Scientist: A tryptophan sits on a loop of our target, a eukaryotic glutathione peroxidase, near a lysine and a phenylalanine. The target reads: MAAASSATSVHDFTVKDSSGKDVDLSVYRGKVLLIVNVASQCGLTNSNYTQQAQLYEKYKNQGFEILAFPCNQFGGQEPGTNEEIAQFACTRFKADYPIFDKVDVNGNNAAPIYKFLKSSKGGLFGDSIKWNFSKFLVDKEGRVVDRYAPTTSPLSIEKDIKKLLGSS

The starting minibinder reads: QEDSLFIEGDFMLLIVEGKGNKYTALFIDMRNGRPKEYIVSMIVDPKSPDSYKIKANFMGKEYKLIPKTSNLFEAFRQLLKELVKIVQ

Here is the predicted structure of the unmutated complex.
Amino acid sequence: MAAASSATSVHDFTVKDSSGKDVDLSVYRGKVLLIVNVASQCGLTNSNYTQQAQLYEKYKNQGFEILAFPCNQFGGQEPGTNEEIAQFACTRFKADYPIFDKVDVNGNNAAPIYKFLKSSKGGLFGDSIKWNFSKFLVDKEGRVVDRYAPTTSPLSIEKDIKKLLGSS
Amino acid sequence: QEDSLFIEGDFMLLIVEGKGNKYTALFIDMRNGRPKEYIVSMIVDPKSPDSYKIKANFMGKEYKLIPKTSNLFEAFRQLLKELVKIVQ
Repeated sequence: MAAASSATSVHDFTVKDSSGKDVDLSVYRGKVLLIVNVASQCGLTNSNYTQQAQLYEKYKNQGFEILAFPCNQFGGQEPGTNEEIAQFACTRFKADYPIFDKVDVNGNNAAPIYKFLKSSKGGLFGDSIKWNFSKFLVDKEGRVVDRYAPTTSPLSIEKDIKKLLGSS
Repeated sequence: QEDSLFIEGDFMLLIVEGKGNKYTALFIDMRNGRPKEYIVSMIVDPKSPDSYKIKANFMGKEYKLIPKTSNLFEAFRQLLKELVKIVQ
């Protein structure tokens, strides 16, 4: 409660990786982040994972990172284990970026990082996550600078990513 | 609690983005055990104090309707009902 309510940066949060180990997000200080809730069985899955891989390959060596959080709250479209999810994403789509432990993004049990993301950038008609592949853009200081709908393609975010990568 | 979600039977319309009079939604078909998402893009204009004009692109075709209501959310609900007719 106190840490989440006083947070000013995604770097203030700890999350769990796919094996359940704690990851302090301060390790991403200085990087531009795209944070995405993902699912393996969604109609948007193929296009989003494909374009995420393209974006990551182009910018990963320039200080860009994708943080993927599996979530089963939208249509039950992420039912697998963390291992199955990572294998699917990595094998089918070359998802070489971090894929974390499955989380809730809405409701009382929403991961603290998602409560922070939503409070930092609201969406249309409220700040709840609307569906799979909602996206948040985070600057090098850990501040949430923009939010994108499930229907916004990863490649359409490229201009905003380049701006943050070049701005300091 | 979200005013962006509309439900008709086994179908949902979820408004995911809006800027000015332009909206993007997901039409979600829940009938066959796994959700199927379709992108709906639309332009929504007031036509009169009691009606809207909606031009929607859905499954590669353009549809036009005139919801007789002063309430935008009711206009979206009526759009959902029309989209359901198209897929049935």

Colleague: That is the target's Trp131, with Lys130 and Phe125. Every structure and binding change here is computed by a structure prediction model, not measured.

Scientist: Each variant mutates the parent, our best binder so far. What about glutamate in place of Gln1, valine in place of Glu17 and asparagine in place of Glu37?

Colleague: Predicted affinity is far lower, with no reliable pose. In the parent, Glu37 on strand 4 lies against target Trp131 and hydrogen-bonds to it, Gln77 and the Gly43 backbone. Asparagine may be too short for that, though Glu17, touching target Ala149, changes too.

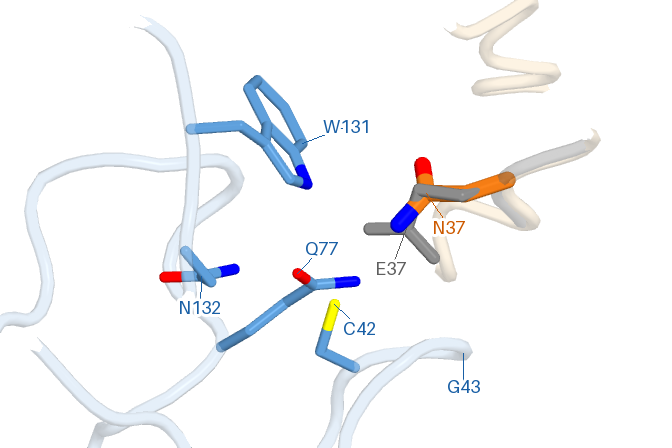
Asparagine in place of Glu37, overlaid on the parent's pose near target Gln77 and Trp131, with old side chains gray, new orange and target residues blue. These views use one predicted model apiece and draw its polar contacts as dashes; the text follows the consensus of the predictions, so the two can differ.

Scientist: And threonine in place of Leu14, leucine in place of Arg34 and tyrosine in place of Ile39?

Colleague: That scores far below the parent, without a dependable pose. Leu14 on strand 2 rests against target Lys130 and Trp131, and Ile39 on strand 4 against Thr151. Polar threonine or bulky tyrosine could spoil that packing.

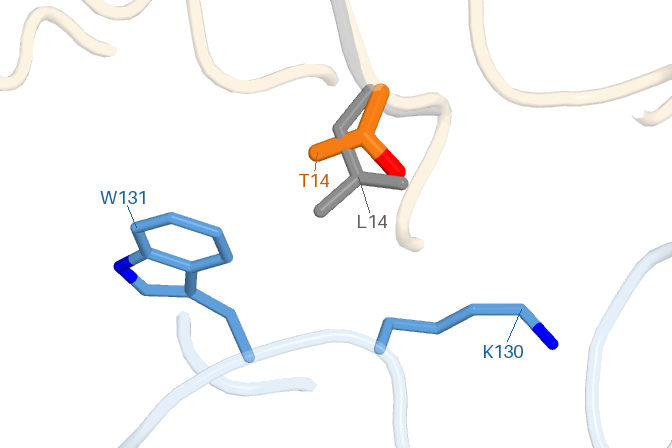
Threonine in place of Leu14, on the parent's pose near target Lys130 and Trp131.

Scientist: Glutamate in place of Met12, glutamine in place of Arg34 and lysine in place of Glu37?

Colleague: The variant is predicted to bind much more weakly, and cannot be placed confidently. Met12 on strand 2 normally covers target Trp131. Charging that position could hurt, as could lysine, which cannot accept Glu37's hydrogen bonds.

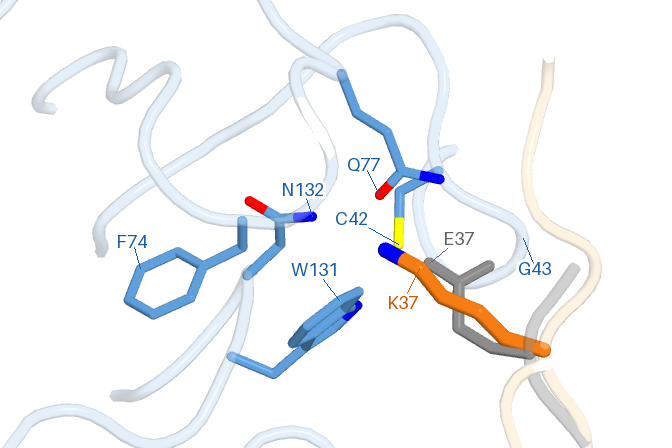
Lysine in place of Glu37, on the parent's pose near target Gly43, Gln77 and Trp131.

Scientist: What of leucine in place of Val16, isoleucine in place of Gly18 and glutamine in place of Glu37?

Colleague: They are expected to reduce affinity sharply, leaving the pose uncertain. Val16 on strand 2 fits against target Ala149, Pro150 and Thr151, where leucine might crowd. Glutamine keeps glutamate's length but loses its charge.

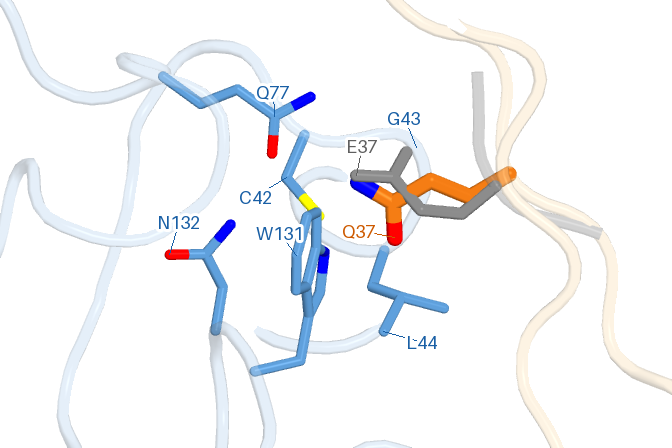
Glutamine in place of Glu37, on the parent's pose near target Gly43, Gln77 and Trp131.

Scientist: Phenylalanine in place of Met12, histidine in place of Val16 and methionine in place of Glu37?

Colleague: This set is predicted to be very harmful, and no convincing complex forms. Methionine cannot reproduce Glu37's polar network, and the new rings may fit poorly on strand 2.

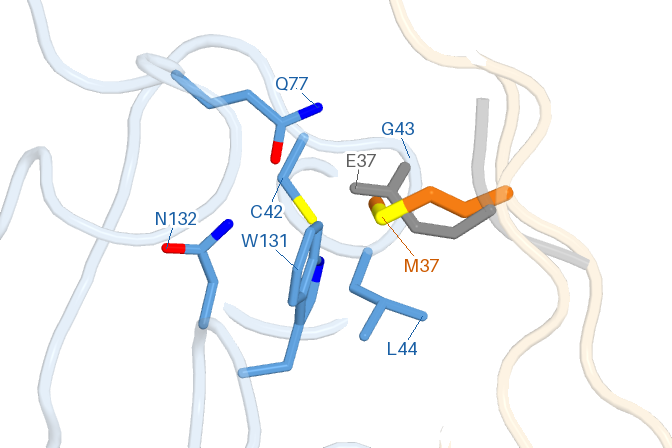
Methionine in place of Glu37, on the parent's pose near target Gly43, Gln77 and Trp131.

Scientist: Take leucine in place of Met12, tyrosine in place of Gly18, phenylalanine in place of Ile28 and tyrosine in place of Pro35.

Colleague: Predicted affinity is much lower, with the pose unresolved. Ile28 on strand 3 touches target Trp131, while Pro35, in a loop, meets target Gly75 and Gln77. Aromatic rings may be too large there.

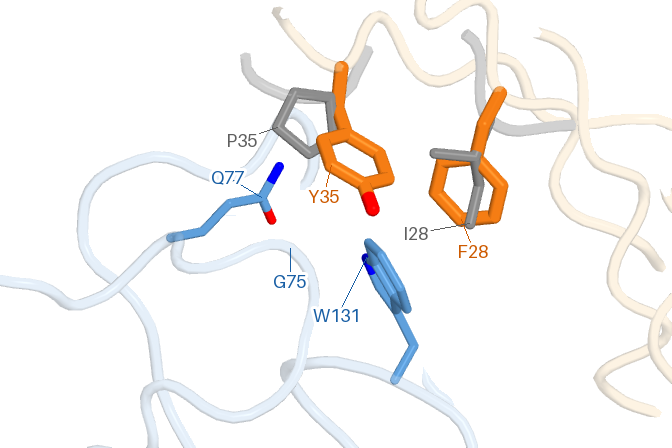
Tyrosine in place of Pro35 and phenylalanine in place of Ile28, near target Gly75, Gln77 and Trp131.

Scientist: How about glutamate in place of Leu14, leucine in place of Arg34 and leucine in place of Phe73?

Colleague: It scores far below the parent and lacks a trustworthy pose. Glutamate might pair with target Lys130, but puts charge into a hydrophobic contact with Trp131. The helix also loses Phe73's ring against target Phe125.

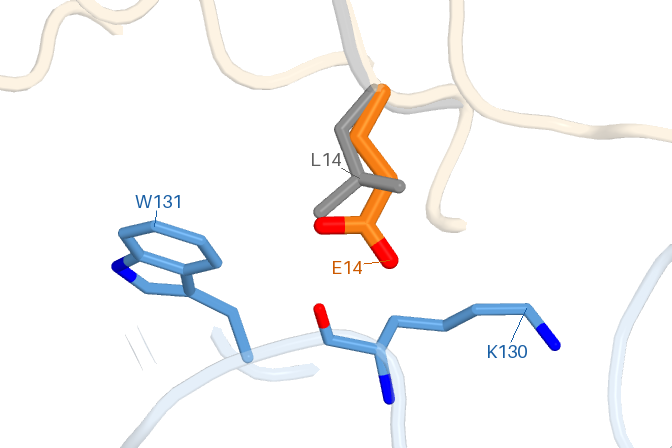
Glutamate in place of Leu14, on the parent's pose near target Lys130 and Trp131.

Scientist: Glutamate in place of Asp3, proline in place of Ser4 and lysine in place of Phe73?

Colleague: That is predicted to bind more weakly. In the N-terminal loop, Glu3 takes over Glu2's hydrogen bond to target Ser128, and Pro4 touches target Lys130 as well as Phe125. But Lys73 loses Phe125, which may outweigh that gain.

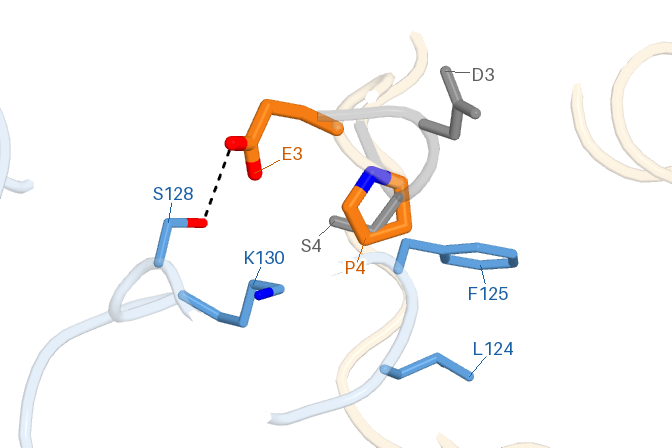
Proline in place of Ser4 and glutamate in place of Asp3, near target Phe125, Ser128 and Lys130.

Scientist: And glycine in place of Ser4, leucine in place of Met59 and aspartate in place of Asn71?

Colleague: These are expected to enhance affinity, so this becomes the parent. Gly4 only grazes target Phe125, but Asp3 gains a backbone hydrogen bond to target Lys130, perhaps through added flexibility. Glu2 loses target Ser128, Met12 loses target Trp131, and the other mutated loop positions make no lasting contact, so the explanation is incomplete.

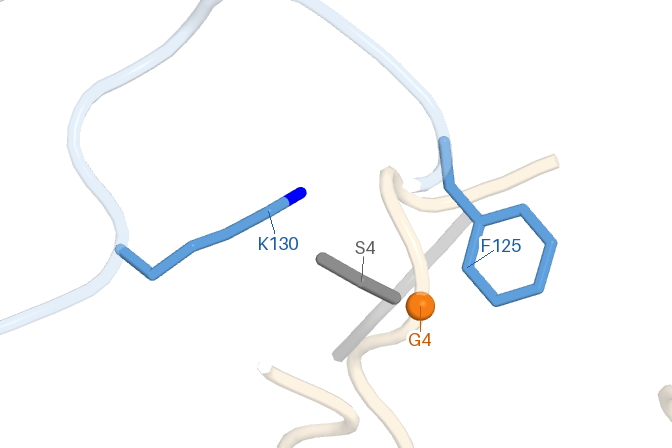
Glycine in place of Ser4, near target Phe125 and Lys130.

Scientist: Aspartate in place of Glu2, proline in place of Asp3, aspartate in place of Glu17 and aspartate in place of Glu74?

Colleague: Predicted affinity is higher, and all four carry forward. Asp2 forms a salt bridge with target Lys130, while Pro3 trades the backbone bond for packing against target Phe125. Asp17 keeps target Ala149, and Asp74 stays off the interface. Elsewhere, Leu26 gains target Leu44 and Phe76 loses Phe125. Charge pairing and a stiffer loop plausibly help.

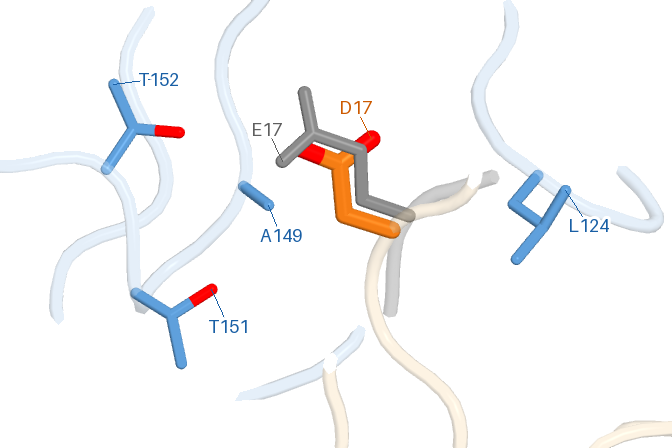
Aspartate in place of Glu17, near target Ala149, Thr151 and Thr152.

Scientist: What about valine in place of Leu5, valine in place of Leu14 and glutamate in place of Lys47?

Colleague: The variant scores above the parent and replaces it. Val14 keeps target Lys130 but releases Trp131, Val5 on strand 1 brushes Lys130, and Glu47 makes no steady contact. Smaller side chains may let the N-terminal loop settle: Asp2 hydrogen-bonds to target Ser128, and Pro3's backbone to Lys130. Phe76 regains target Phe125, although contacts with target Leu44 and Leu124 slip.

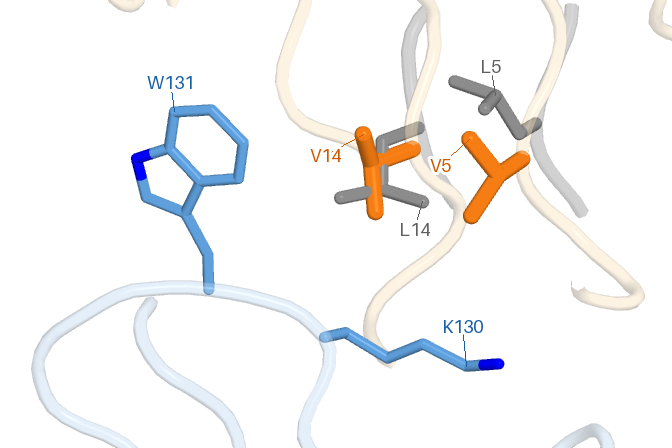
Valine in place of both Leu14 and Leu5, near target Lys130 and Trp131.

Scientist: Serine in place of Pro3, aspartate in place of Glu37 and leucine in place of Phe76?

Colleague: Binding is predicted to be much weaker. Asp37 still bonds to target Gly43 but misses Gln77 and Trp131, suggesting that charge without reach is insufficient. Pro35's backbone bond to Gln77 goes too. Ser3 loses its bond to target Lys130, and both it and Leu76 give up packing on target Phe125.

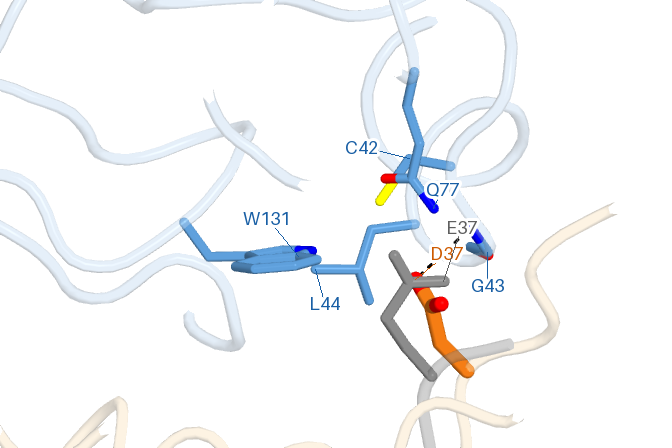
Aspartate in place of Glu37, near target Gly43, Gln77 and Trp131.

Scientist: Valine in place of Gly4, leucine in place of Val14 and leucine in place of Val16?

Colleague: Together they are expected to reduce affinity greatly. Val4 gains packing on target Phe125, and Leu14 switches from target Lys130 to Trp131. Leu16 keeps target Pro150 but exchanges Ala149 and Thr151 for Lys130. The extra bulk may shift the strand, since Ile15 loses Phe125 and Pro3 loses its backbone bond.

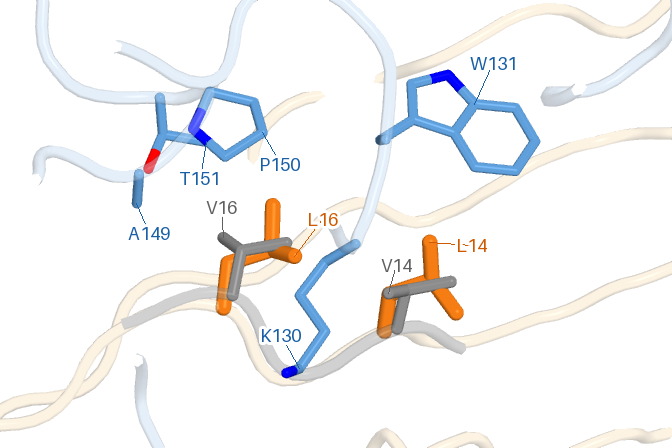
Leucine in place of both Val16 and Val14, near target Lys130, Trp131 and Pro150.

Scientist: Asparagine in place of Val5, leucine in place of Ile15, tyrosine in place of Leu26 and glutamine in place of Glu37?

Colleague: Predicted affinity is far lower, with no credible pose. Leu26 on strand 3 lies against target Trp131 and Thr151, where tyrosine may not fit. Glu37's charge disappears again, and Ile15's fit against target Phe125 could suffer.

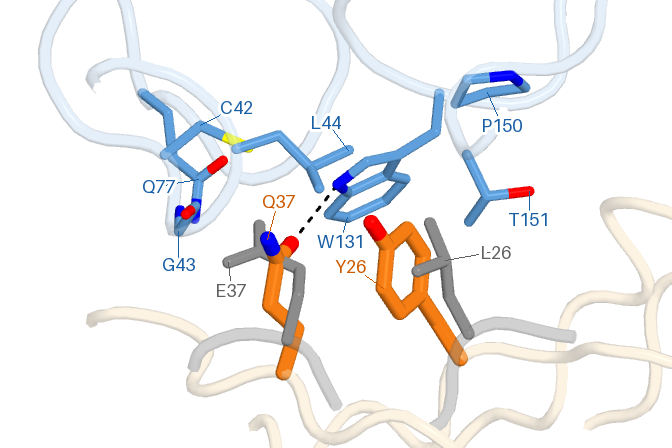
Glutamine in place of Glu37 and tyrosine in place of Leu26, near target Gln77, Trp131 and Thr151.

Scientist: Methionine in place of Thr24, phenylalanine in place of Glu37, proline in place of Ile39 and leucine in place of Phe73?

Colleague: The combination is predicted to be severely harmful, and its placement is unreliable. Thr24 and Ile39 both meet target Thr151 in the parent. Proline can break a strand, and phenylalanine offers none of Glu37's side-chain hydrogen bonds.

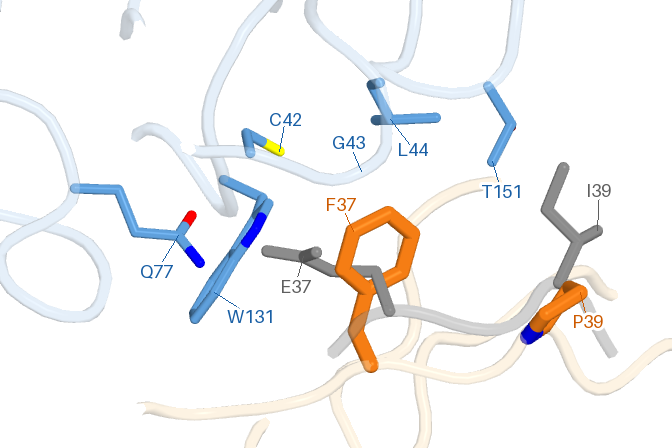
Phenylalanine in place of Glu37 and proline in place of Ile39, near target Gln77, Trp131 and Thr151.

Scientist: Methionine in place of Pro35, histidine in place of Leu72 and serine in place of Phe73?

Colleague: That scores far below the parent. Met35 reaches target Trp131 but loses the backbone bond to target Gln77. His72 makes no lasting contact, and Ser73 and Phe76 both leave target Phe125, probably undoing an aromatic cluster.

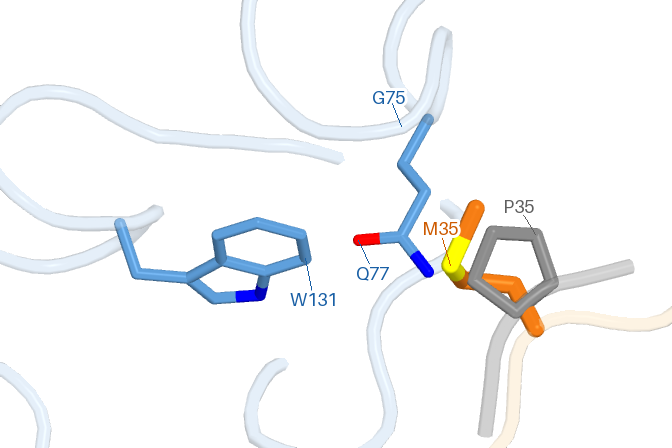
Methionine in place of Pro35, near target Gly75, Gln77 and Trp131.

Scientist: Which design comes out best?

Colleague: The parent with Val5, Val14 and Glu47, retaining Asp2, Pro3, Gly4, Asp17, Leu59, Asp71 and Asp74. It is predicted to bind far more tightly than the start, with a confident interface: QDPGVFIEGDFMLVIVDGKGNKYTALFIDMRNGRPKEYIVSMIVDPESPDSYKIKANFLGKEYKLIPKTSDLFDAFRQLLKELVKIVQ

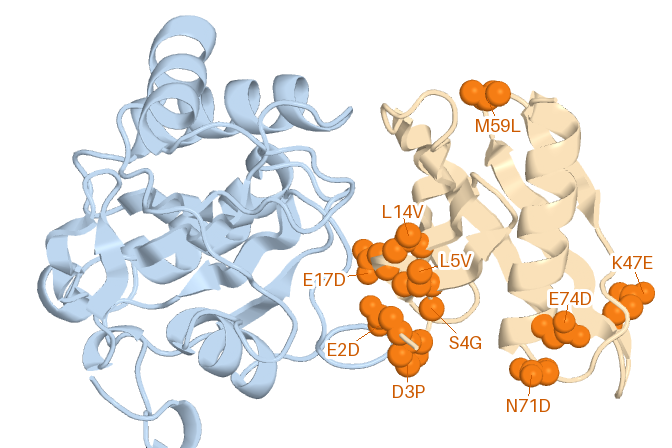
The whole final complex, target pale blue and binder pale orange, with side chains differing from the start as orange spheres.

Scientist: So what does this target want?

Colleague: Mutations always come in groups, so individual roles are inferred. The predictions favor glutamate at binder position 37, reaching target Gly43, Gln77 and Trp131, with Pro35 alongside. They favor nonaromatic hydrophobic side chains, the binder's Met12, Leu26 and Ile28, around Trp131. Target Phe125 suits the rings of Phe73 and Phe76, plus Ile15 and Pro3. Target Lys130 and Ser128 suit an acidic Asp2, with small Gly4 and Val14 nearby, while target Thr151 suits branched Val16, Thr24 and Ile39. The predictions argue against replacing Glu37 or Phe73, enlarging Val16, or putting charge into the packing around target Trp131.